# Designing a minibinder against a Bacteroidota cupin protein

The target was a cupin domain-containing protein from Bacteroidota, possibly a single domain of it: MKTPIQKTAIPDSKTFLIHELTDPYFDPNWHFHKEYQLFVVLKGTGTRFIGNNISHFEPGDMVFTGSNLPHVWRSDEQYFKDPAIRIHGIVVYFSEEFMGNIFLNKEEMINIKELFQRSNRGLDISGATKGFVLGK

The starting design was an 86-residue minibinder: MDDDDFEFDPELFELESSDPRNNVIYLRPARDPELKERLRRWFLRFLQNIYRADRAGGARRARARRRRLRQIRAPRRAARRRRRRR

A model of the two together, with the target as the first chain:
């Protein structure tokens, strides 16, 4: 088991990011970052490592990861050998600064605190995404 | 029922920049106070949907919903083609 690489998912001047991934394969580097992340697999298969959990991923897989939780989606070997075989995913990142700009009352924060506490282990919420339709 | 709560409404955000080469969009909350309240509610529902899916133990439901994810790409491509031809 190797040491995860610390990364910055969002440039310092930004707080919310939507990234559509259409590369030959997902980033194979074991890493962590401070931003919260929702990772949605639309095409592709492989093995994902989320903290201590190892699971197969396939289209429809969706995971919410908490701040600084190491993770990687390692695409199957065929994606590395044939660049015509491509993955497709949607990743949403948001920072604690974005959260601070959104005022939530005390009752709302109870559920959010629990969500974030549980996200320190990664949350498999496959099927929760409905798609991101970028407007008009 | 909650599927539409993840539908992204661009009026609630301001586009800071984009990198079309990498399909990356950088957003910030709209500064209009009325839109900020709508964004707050949208984001709360976004998080609540994640929370509910996690609490429901939803692996089986998640598999049934995977087939719907394939719809994300079509509207964007069609819109780009129409604009180019205009």
């Amino acid at each position: 088991m190797k040491t995860p690489i610390q990364k910055t998912a969002i440039p310092d001047s930004k707080t919310f990011l939507i990234h559509e991934l259409t590369d030959p394969y997902f980033d194979p580097n074991w890493h962590f970052h401070k931003e919260y992340q929702l990772f949605v697999v639309l095409k592709g298969t492989g093995t994902r490592f989320i903290g201590n959990n190892i699971s197969h991923f396939e289209p429809g897989d969706m995971v919410f990861t908490g701040s600084n939780l190491p993770h990687v989606w390692r695409s199957d070997e065929q994606y590395f050998k044939d660049p015509a075989i491509r993955i497709h995913g949607i990743v949403v990142y948001f920072s604690e600064e974005f959260m601070g700009n959104i005022f939530l009352n005390k009752e709302e924060m109870i559920n959010i605190k629990e969500l974030f506490q549980r996200s320190n282990r990664g949350l498999d919420i496959s099927g929760a995404t409905k798609g991101f339709v970028l407007g008009k | 029922m909650d599927d539409d709560d993840f539908e992204f409404d661009p009026e609630l955000f301001e586009l800071e920049s984009s990198d079309p080469r990498n399909n990356v969009i950088y957003l910030r909350p709209a500064r209009d106070p009325e839109l900020k309240e709508r964004l707050r509610r949208w984001f709360l529902r976004f998080l609540q949907n994640i929370y509910r899916a996690d609490r429901a133990g939803g692996a089986r439901r998640a598999r049934a919903r995977r087939r719907r994810l394939r719809q994300i790409r079509a509207p964007r491509r069609a819109a780009r083609r129409r604009r180019r031809r205009r």

The site combined an exposed strand edge with a hydrophobic surface. Binder residues 23 to 27 paired with the backbone of target Phe16, Ile18 and Glu20. The binder's first helix laid Phe43, Phe46, Leu47 and Ile50 against a patch including target Leu38, Phe64, Phe94 and Leu115, while binder Asp54 and Arg55 formed salt bridges with target Arg118 and Glu114, respectively.

All structures and outcomes here were computed, and none was tested in the laboratory. Each step changed one or two binder residues in the best design so far.

1. With aspartate in place of Asn22, the design ranked about the same, and the change was not kept. The pose shifted, but this loop residue still hydrogen-bonded to target His19 through its backbone, which may explain why the side chain mattered little.

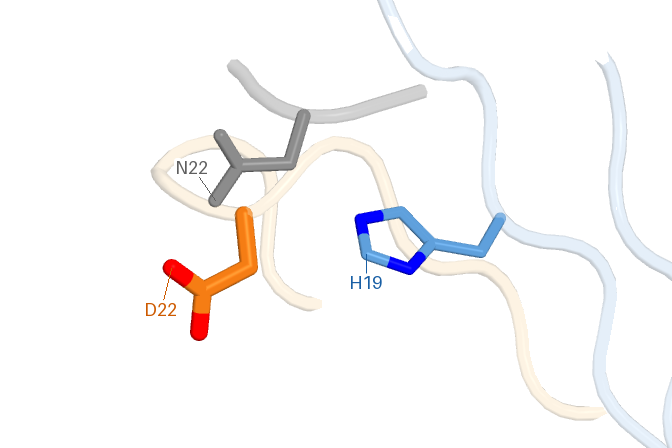
Aspartate (orange) in place of Asn22 (gray), beside target His19 (blue). Each close-up shows one of several predicted models, with close polar atoms joined by dashes; the discussion ignores those that don't recur across predictions.

2. Aspartate in place of Asn23, together with tyrosine in place of Arg83, was predicted to bind better, and both were carried forward. Loop residue 23 kept its backbone hydrogen bond with target Glu20 but stopped packing against it. Position 83, in the second helix, had no consistent contact before or after. The pose shifted, and the contacts did not explain the gain.

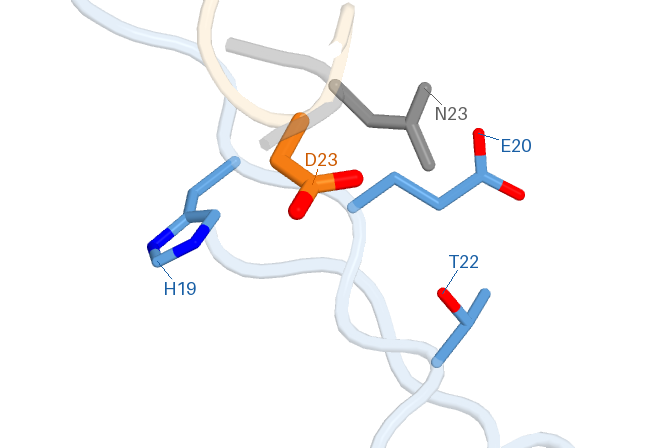
Aspartate in place of Asn23, near target His19, Glu20 and Thr22.

3. Leucine in place of Ile25 and lysine in place of Leu47 made predicted binding far weaker, and both were dropped. Ile25 had paired with target Ile18, and Leu47 had nestled among target Met99, Ile112, Leu115 and Phe116. The variant could not be placed reliably. Burying a charge in that oily pocket was the likelier cause, although the strand change may have contributed.

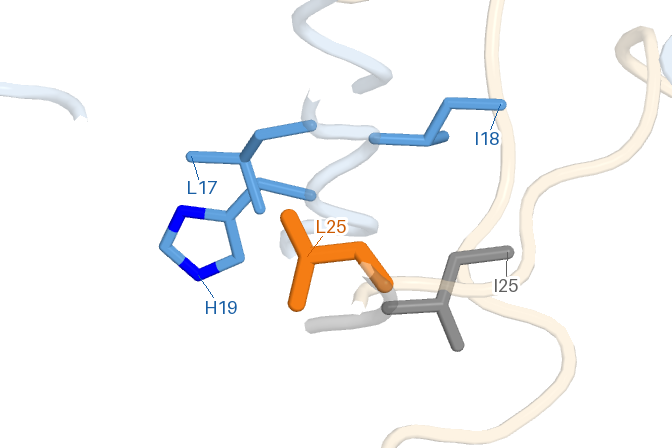
Leucine in place of Ile25, overlaid on the earlier pose, with target Leu17, Ile18 and His19.

4. Glutamate in place of Leu44 and leucine in place of Pro75 ranked better, giving a new best design so far. As the pose shifted, position 44 in the first helix exchanged target Leu104, Glu108 and Ile112 for target Met109. Neither residue at 75 made a lasting contact. Removing a proline may have steadied the second helix, but the two changes could not be judged separately.

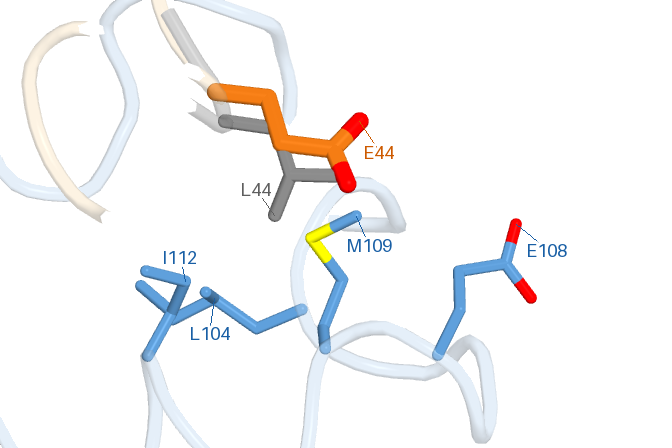
Glutamate in place of Leu44, near target Leu104, Glu108, Met109 and Ile112.

5. The design with glutamine in place of Met1 and threonine in place of Asp54 was expected to be a much weaker binder and was discarded. Its position on the target was uncertain. Met1 had made no regular contact, whereas Asp54 had formed a salt bridge with target Arg118 and rested on target Leu123. That pointed to the loss of aspartate, since threonine is uncharged and its branched side chain suits helices poorly.

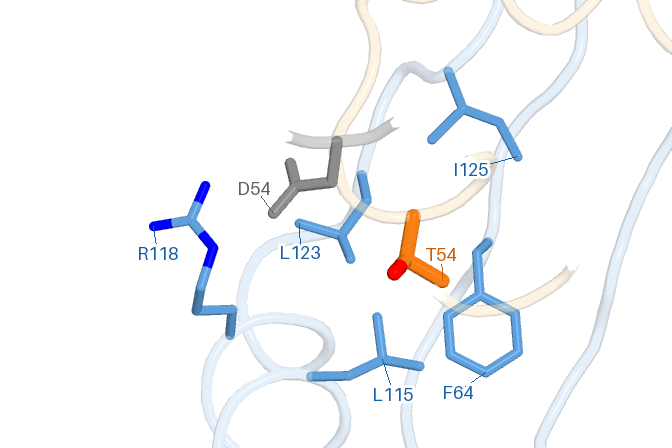
Threonine in place of Asp54, overlaid on the earlier pose, near target Arg118 and Leu123.

6. Tyrosine in place of Phe46, with leucine in place of Arg82, ranked far worse, so neither was kept. No dependable pose emerged. Arg82 had not engaged the target, but Phe46 had pressed against target Phe16, Leu38 and Phe94. Tyrosine's added hydroxyl may have found neither room nor a hydrogen-bonding partner among those nonpolar side chains.

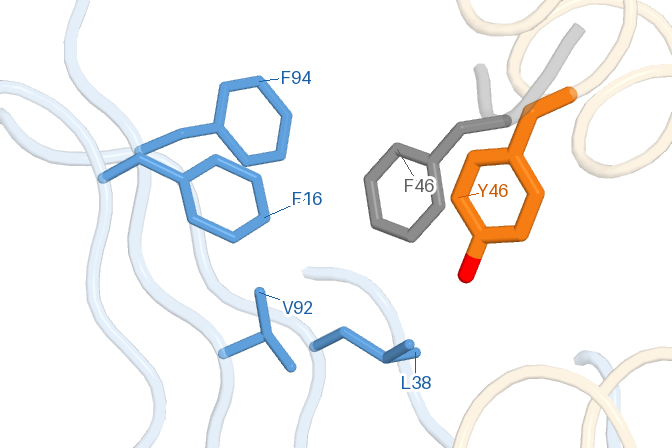
Tyrosine in place of Phe46, among target Phe16, Leu38, Val92 and Phe94.

7. Isoleucine in place of Arg68 was predicted to stabilize the complex greatly, and this became the best design so far. Arg68 had lacked a stable contact, and isoleucine only grazed target Leu38, Met62 and Ile125. The pose shifted, however: binder Phe46 reached target Val92, and binder Arg61 gained a hydrogen bond to the backbone of target Ser126. Removing a long, charged side chain probably let the second helix settle against the hydrophobic surface, with the benefit arising mostly through other residues.

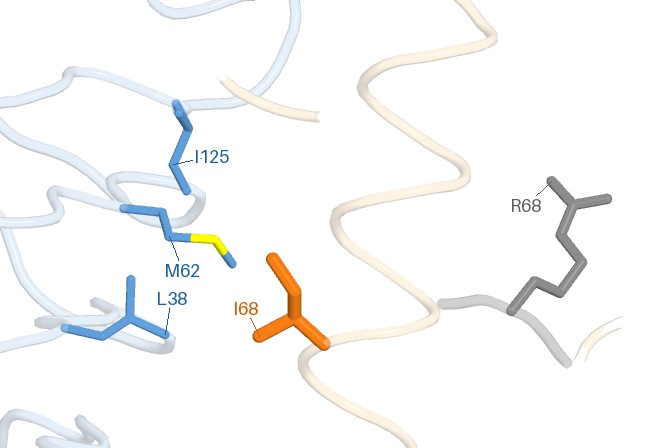
Isoleucine in place of Arg68, with the old binder overlaid on the new pose, near target Leu38, Met62 and Ile125.

8. Methionine in place of Arg65 and lysine in place of Arg76 left predicted binding about the same and were not adopted. Methionine lost arginine's hydrogen bonds to the backbone of target Gly60 and Ile125 but still lay against target Met62 and Ser126. Lysine preserved the salt bridge with target Glu20 and also touched target Ile18. The lost hydrogen bonds appeared dispensable or easily compensated.

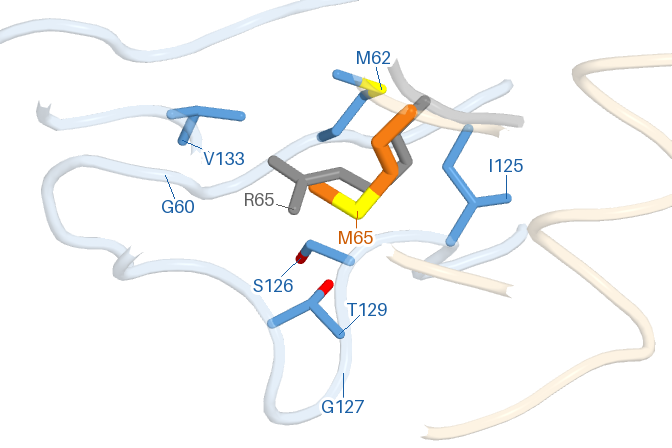
Methionine in place of Arg65, near target Gly60, Met62, Ile125 and Ser126.

9. Alanine in place of Glu34 ranked level with the best design so far and was left out. Neither side chain at this first-helix position engaged the target consistently, which fitted the neutral result.

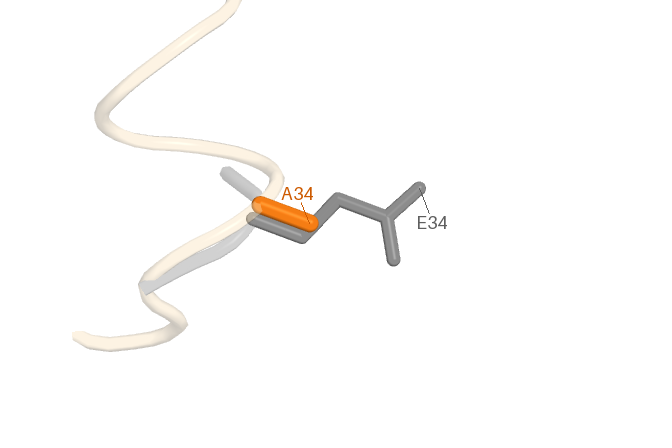
Alanine in place of Glu34, with no target residue close enough to draw.

10. With lysine in place of both Leu39 and Gln48, the design was predicted to bind worse and was set aside. Position 39 moved from target Met99 to target Phe98, and position 48 lost its hydrogen bond to target Asn111. The salt bridge from binder Arg28 to target Asp12 also disappeared. These losses, or the new charge beside a nonpolar loop, could have accounted for the decline.

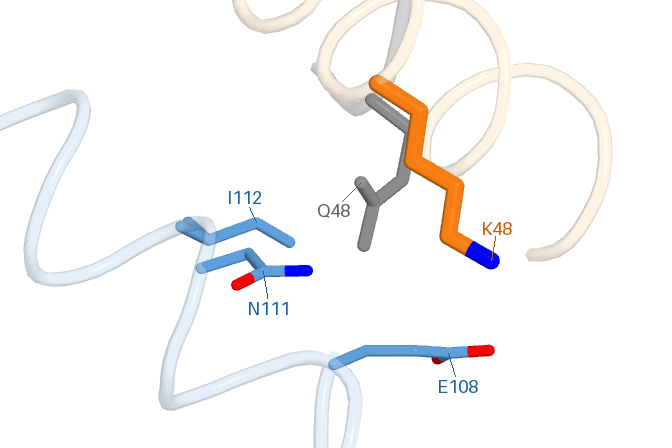
Lysine in place of Gln48, near target Glu108, Asn111 and Ile112.

11. Leucine in place of Glu44 and tyrosine in place of Ile50 were predicted to destabilize the complex, and neither was retained. The restored leucine touched target Leu104 and Ile112 and removed a negative charge from beside target Glu108. Ile50 had rested on target Phe64 and Leu115; tyrosine spread to target Leu38, Met62 and Ile125 and hydrogen-bonded to the backbone of target Phe64 and Leu123. Despite these additions, its bulk may have forced the accompanying shift in pose, though reversing the earlier change at 44 could also have mattered.

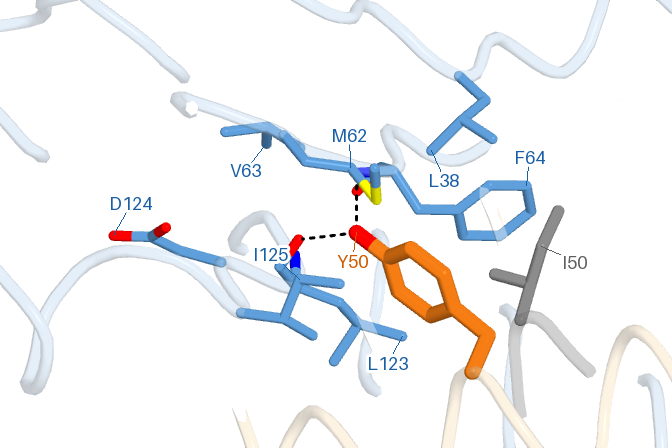
Tyrosine in place of Ile50, among target Leu38, Met62, Phe64, Leu123 and Ile125.

12. Leucine in place of Arg28 and glutamine in place of Glu44 gave weaker predicted binding and were rejected. Strand residue 28 traded its salt bridge with target Asp12 for packing against target Lys14. Glutamine hydrogen-bonded to the backbone of target Ile102 but left target Leu104 and Ile112. The missing salt bridge was a plausible cost, although this step did not isolate it.

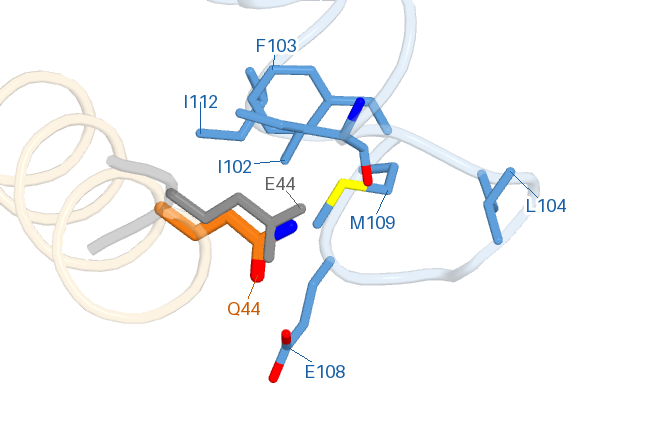
Glutamine in place of Glu44, near target Ile102, Phe103, Leu104 and Glu108.

13. Valine in place of both Arg55 and Leu69 ranked about the same, and the pair was not kept. Position 55 lost its salt bridge with target Glu114 but also shed a positive charge near target Arg118, effects that may have cancelled. Position 69 moved from target Val40 and Met62 to another hydrophobic partner, target Phe132.

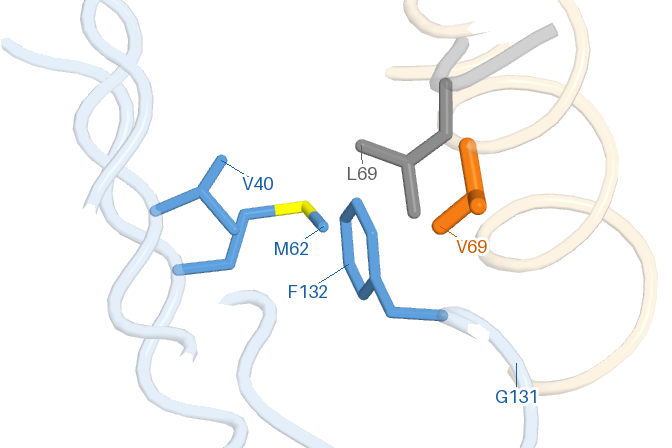
Valine in place of Leu69, near target Val40, Met62 and Phe132.

14. The design with alanine in place of Leu75 and leucine in place of Arg76 was predicted to bind about as well and was not carried forward. Leu75 by now lay against target Phe16 and Ile18, whereas alanine only brushed the latter. Leu76 gave up the salt bridge with target Glu20 but packed against that residue and target Ile18, perhaps making up for its smaller neighbor.

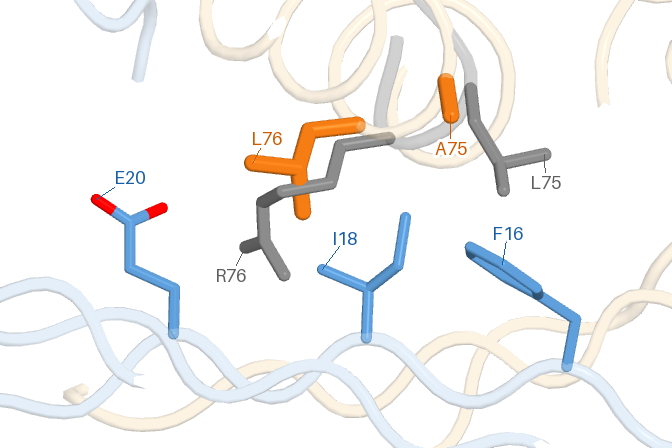
Leucine in place of Arg76 and alanine in place of Leu75, with target Phe16, Ile18 and Glu20.

15. With isoleucine in place of both Val24 and Arg65, predicted binding was essentially unchanged, so the best design so far stood. Strand residue 24 still touched target Leu17 and His19. Position 65 exchanged its hydrogen bonds and former packing for contact with target Val133, again suggesting that arginine was not essential there.

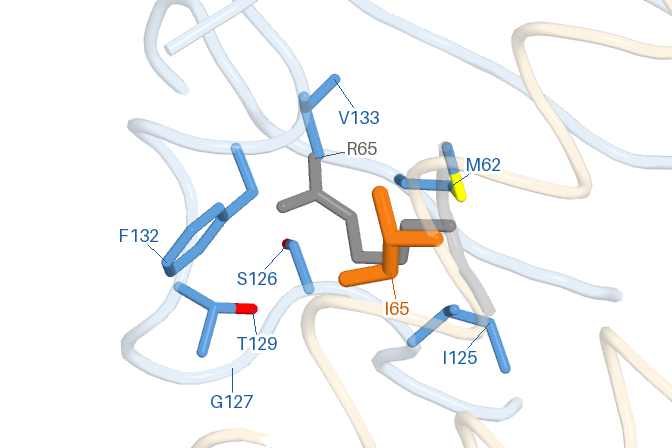
Isoleucine in place of Arg65, near target Met62, Ile125, Ser126 and Val133.

16. Leucine in place of Arg40 and tyrosine in place of Asp54 produced a design expected to be a weaker binder, and it was dropped. Position 40 lost its hydrogen bond to the backbone of target Met99 and touched target Ile102 instead. Tyrosine lay against target Arg118 and Leu123 but could not form a salt bridge. As in step 5, the negative charge at 54 seemed valuable, though a second change clouded both comparisons.

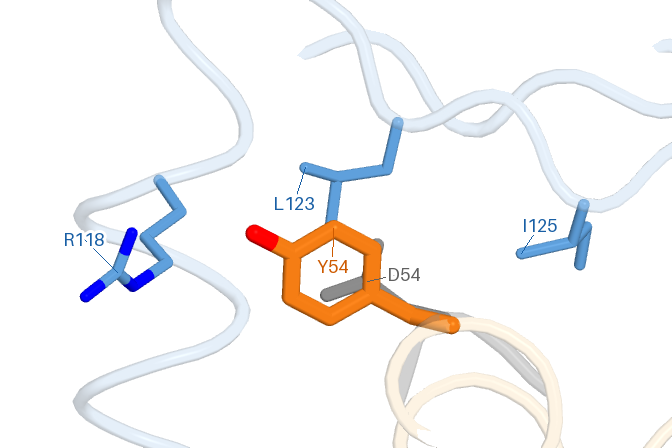
Tyrosine in place of Asp54, beside target Arg118, Leu123 and Ile125.

17. Methionine in place of both Arg61 and Leu75 ranked about the same and was not adopted. Met61 lost the hydrogen bonds to the backbone of target Asp124 and Ser126 but stayed against target Ile125. Met75 covered target Phe16 and Ile18 as leucine had. Preserving the packing was apparently enough at these second-helix positions.

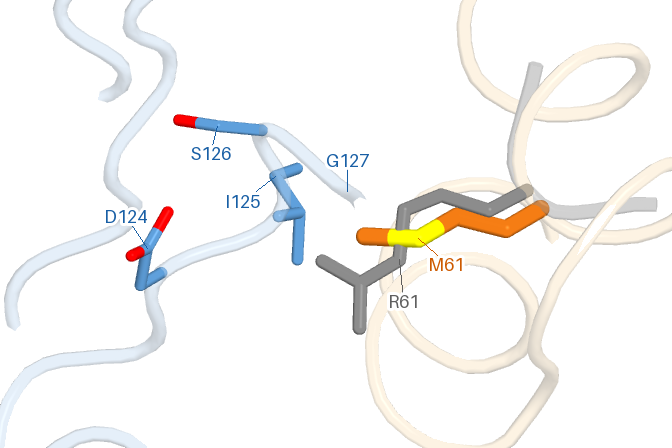
Methionine in place of Arg61, near target Asp124, Ile125, Ser126 and Gly127.

18. Glutamine in place of Glu44 and methionine in place of Leu47 made no clear difference to predicted binding, and neither was kept. Methionine retained leucine's contacts with target Phe94, Ile112, Leu115 and Phe116 and added target Phe64. The contrast with lysine in step 3 suggested a pocket that needed a nonpolar occupant. Glutamine removed the like charge near target Glu108 without evident benefit, and its tolerance here made the loss of Arg28 the likelier problem in step 12.

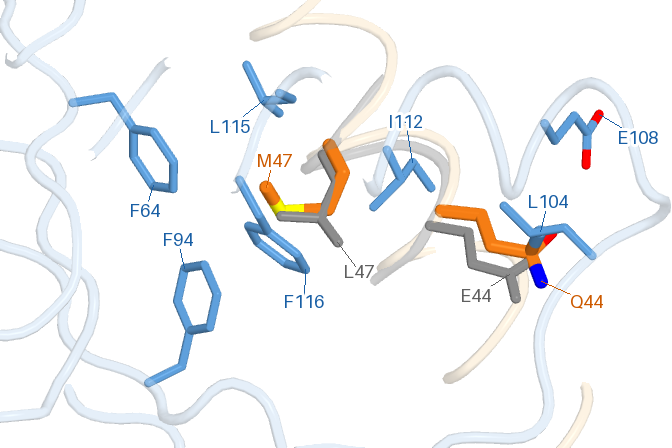
Methionine in place of Leu47 and glutamine in place of Glu44, near target Phe94, Leu104, Glu108, Ile112 and Phe116.

The best design overall came from step 7 and ranked far better than the start, with a confidently predicted interface. It carried Asp23, Glu44, Ile68, Leu75 and Tyr83: MDDDDFEFDPELFELESSDPRNDVIYLRPARDPELKERLRRWFERFLQNIYRADRAGGARRARARRRILRQIRALRRAARRRYRRR

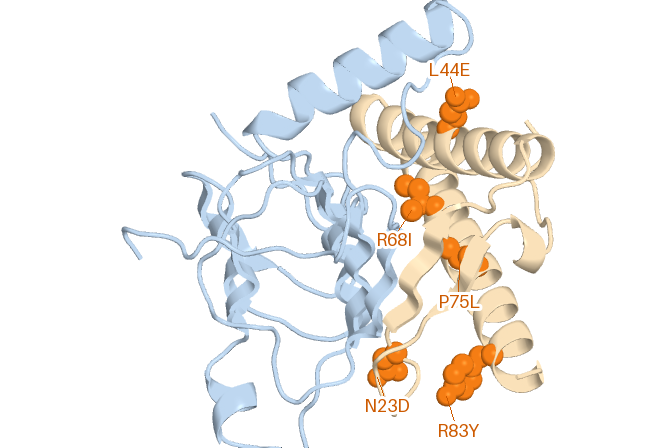
The final complex, with the target pale blue, the binder pale orange and the side chains that differ from the start as orange spheres.

## What this target wants from a binder

The predictions favored a strand paired with target Phe16, Ile18 and Glu20, alongside two helices covering the hydrophobic surface. In the first helix, binder Phe43, Phe46, Leu47 and Ile50 formed the nonpolar core, with methionine tolerated at 47. Around that core, the predictions favored keeping binder Asp54 opposite target Arg118 and binder Arg28 opposite target Asp12. Hydrogen bonds from binder Arg40 and Gln48 may also have helped.

In the second helix, the clearest preference was for isoleucine over arginine at binder position 68, the only gain traced to a single change. Binder Leu69, Ile72 and Leu75 extended the nonpolar face. The arginines at 61, 65 and 76 made polar contacts but appeared replaceable by hydrophobic side chains.

The predictions disfavored designs with a charge at binder position 47, tyrosine at 46 or 50, lysines at 39 and 48, or an uncharged residue at 28 or 54. Each of these cautions came from paired changes, so the part played by any one residue remained an inference.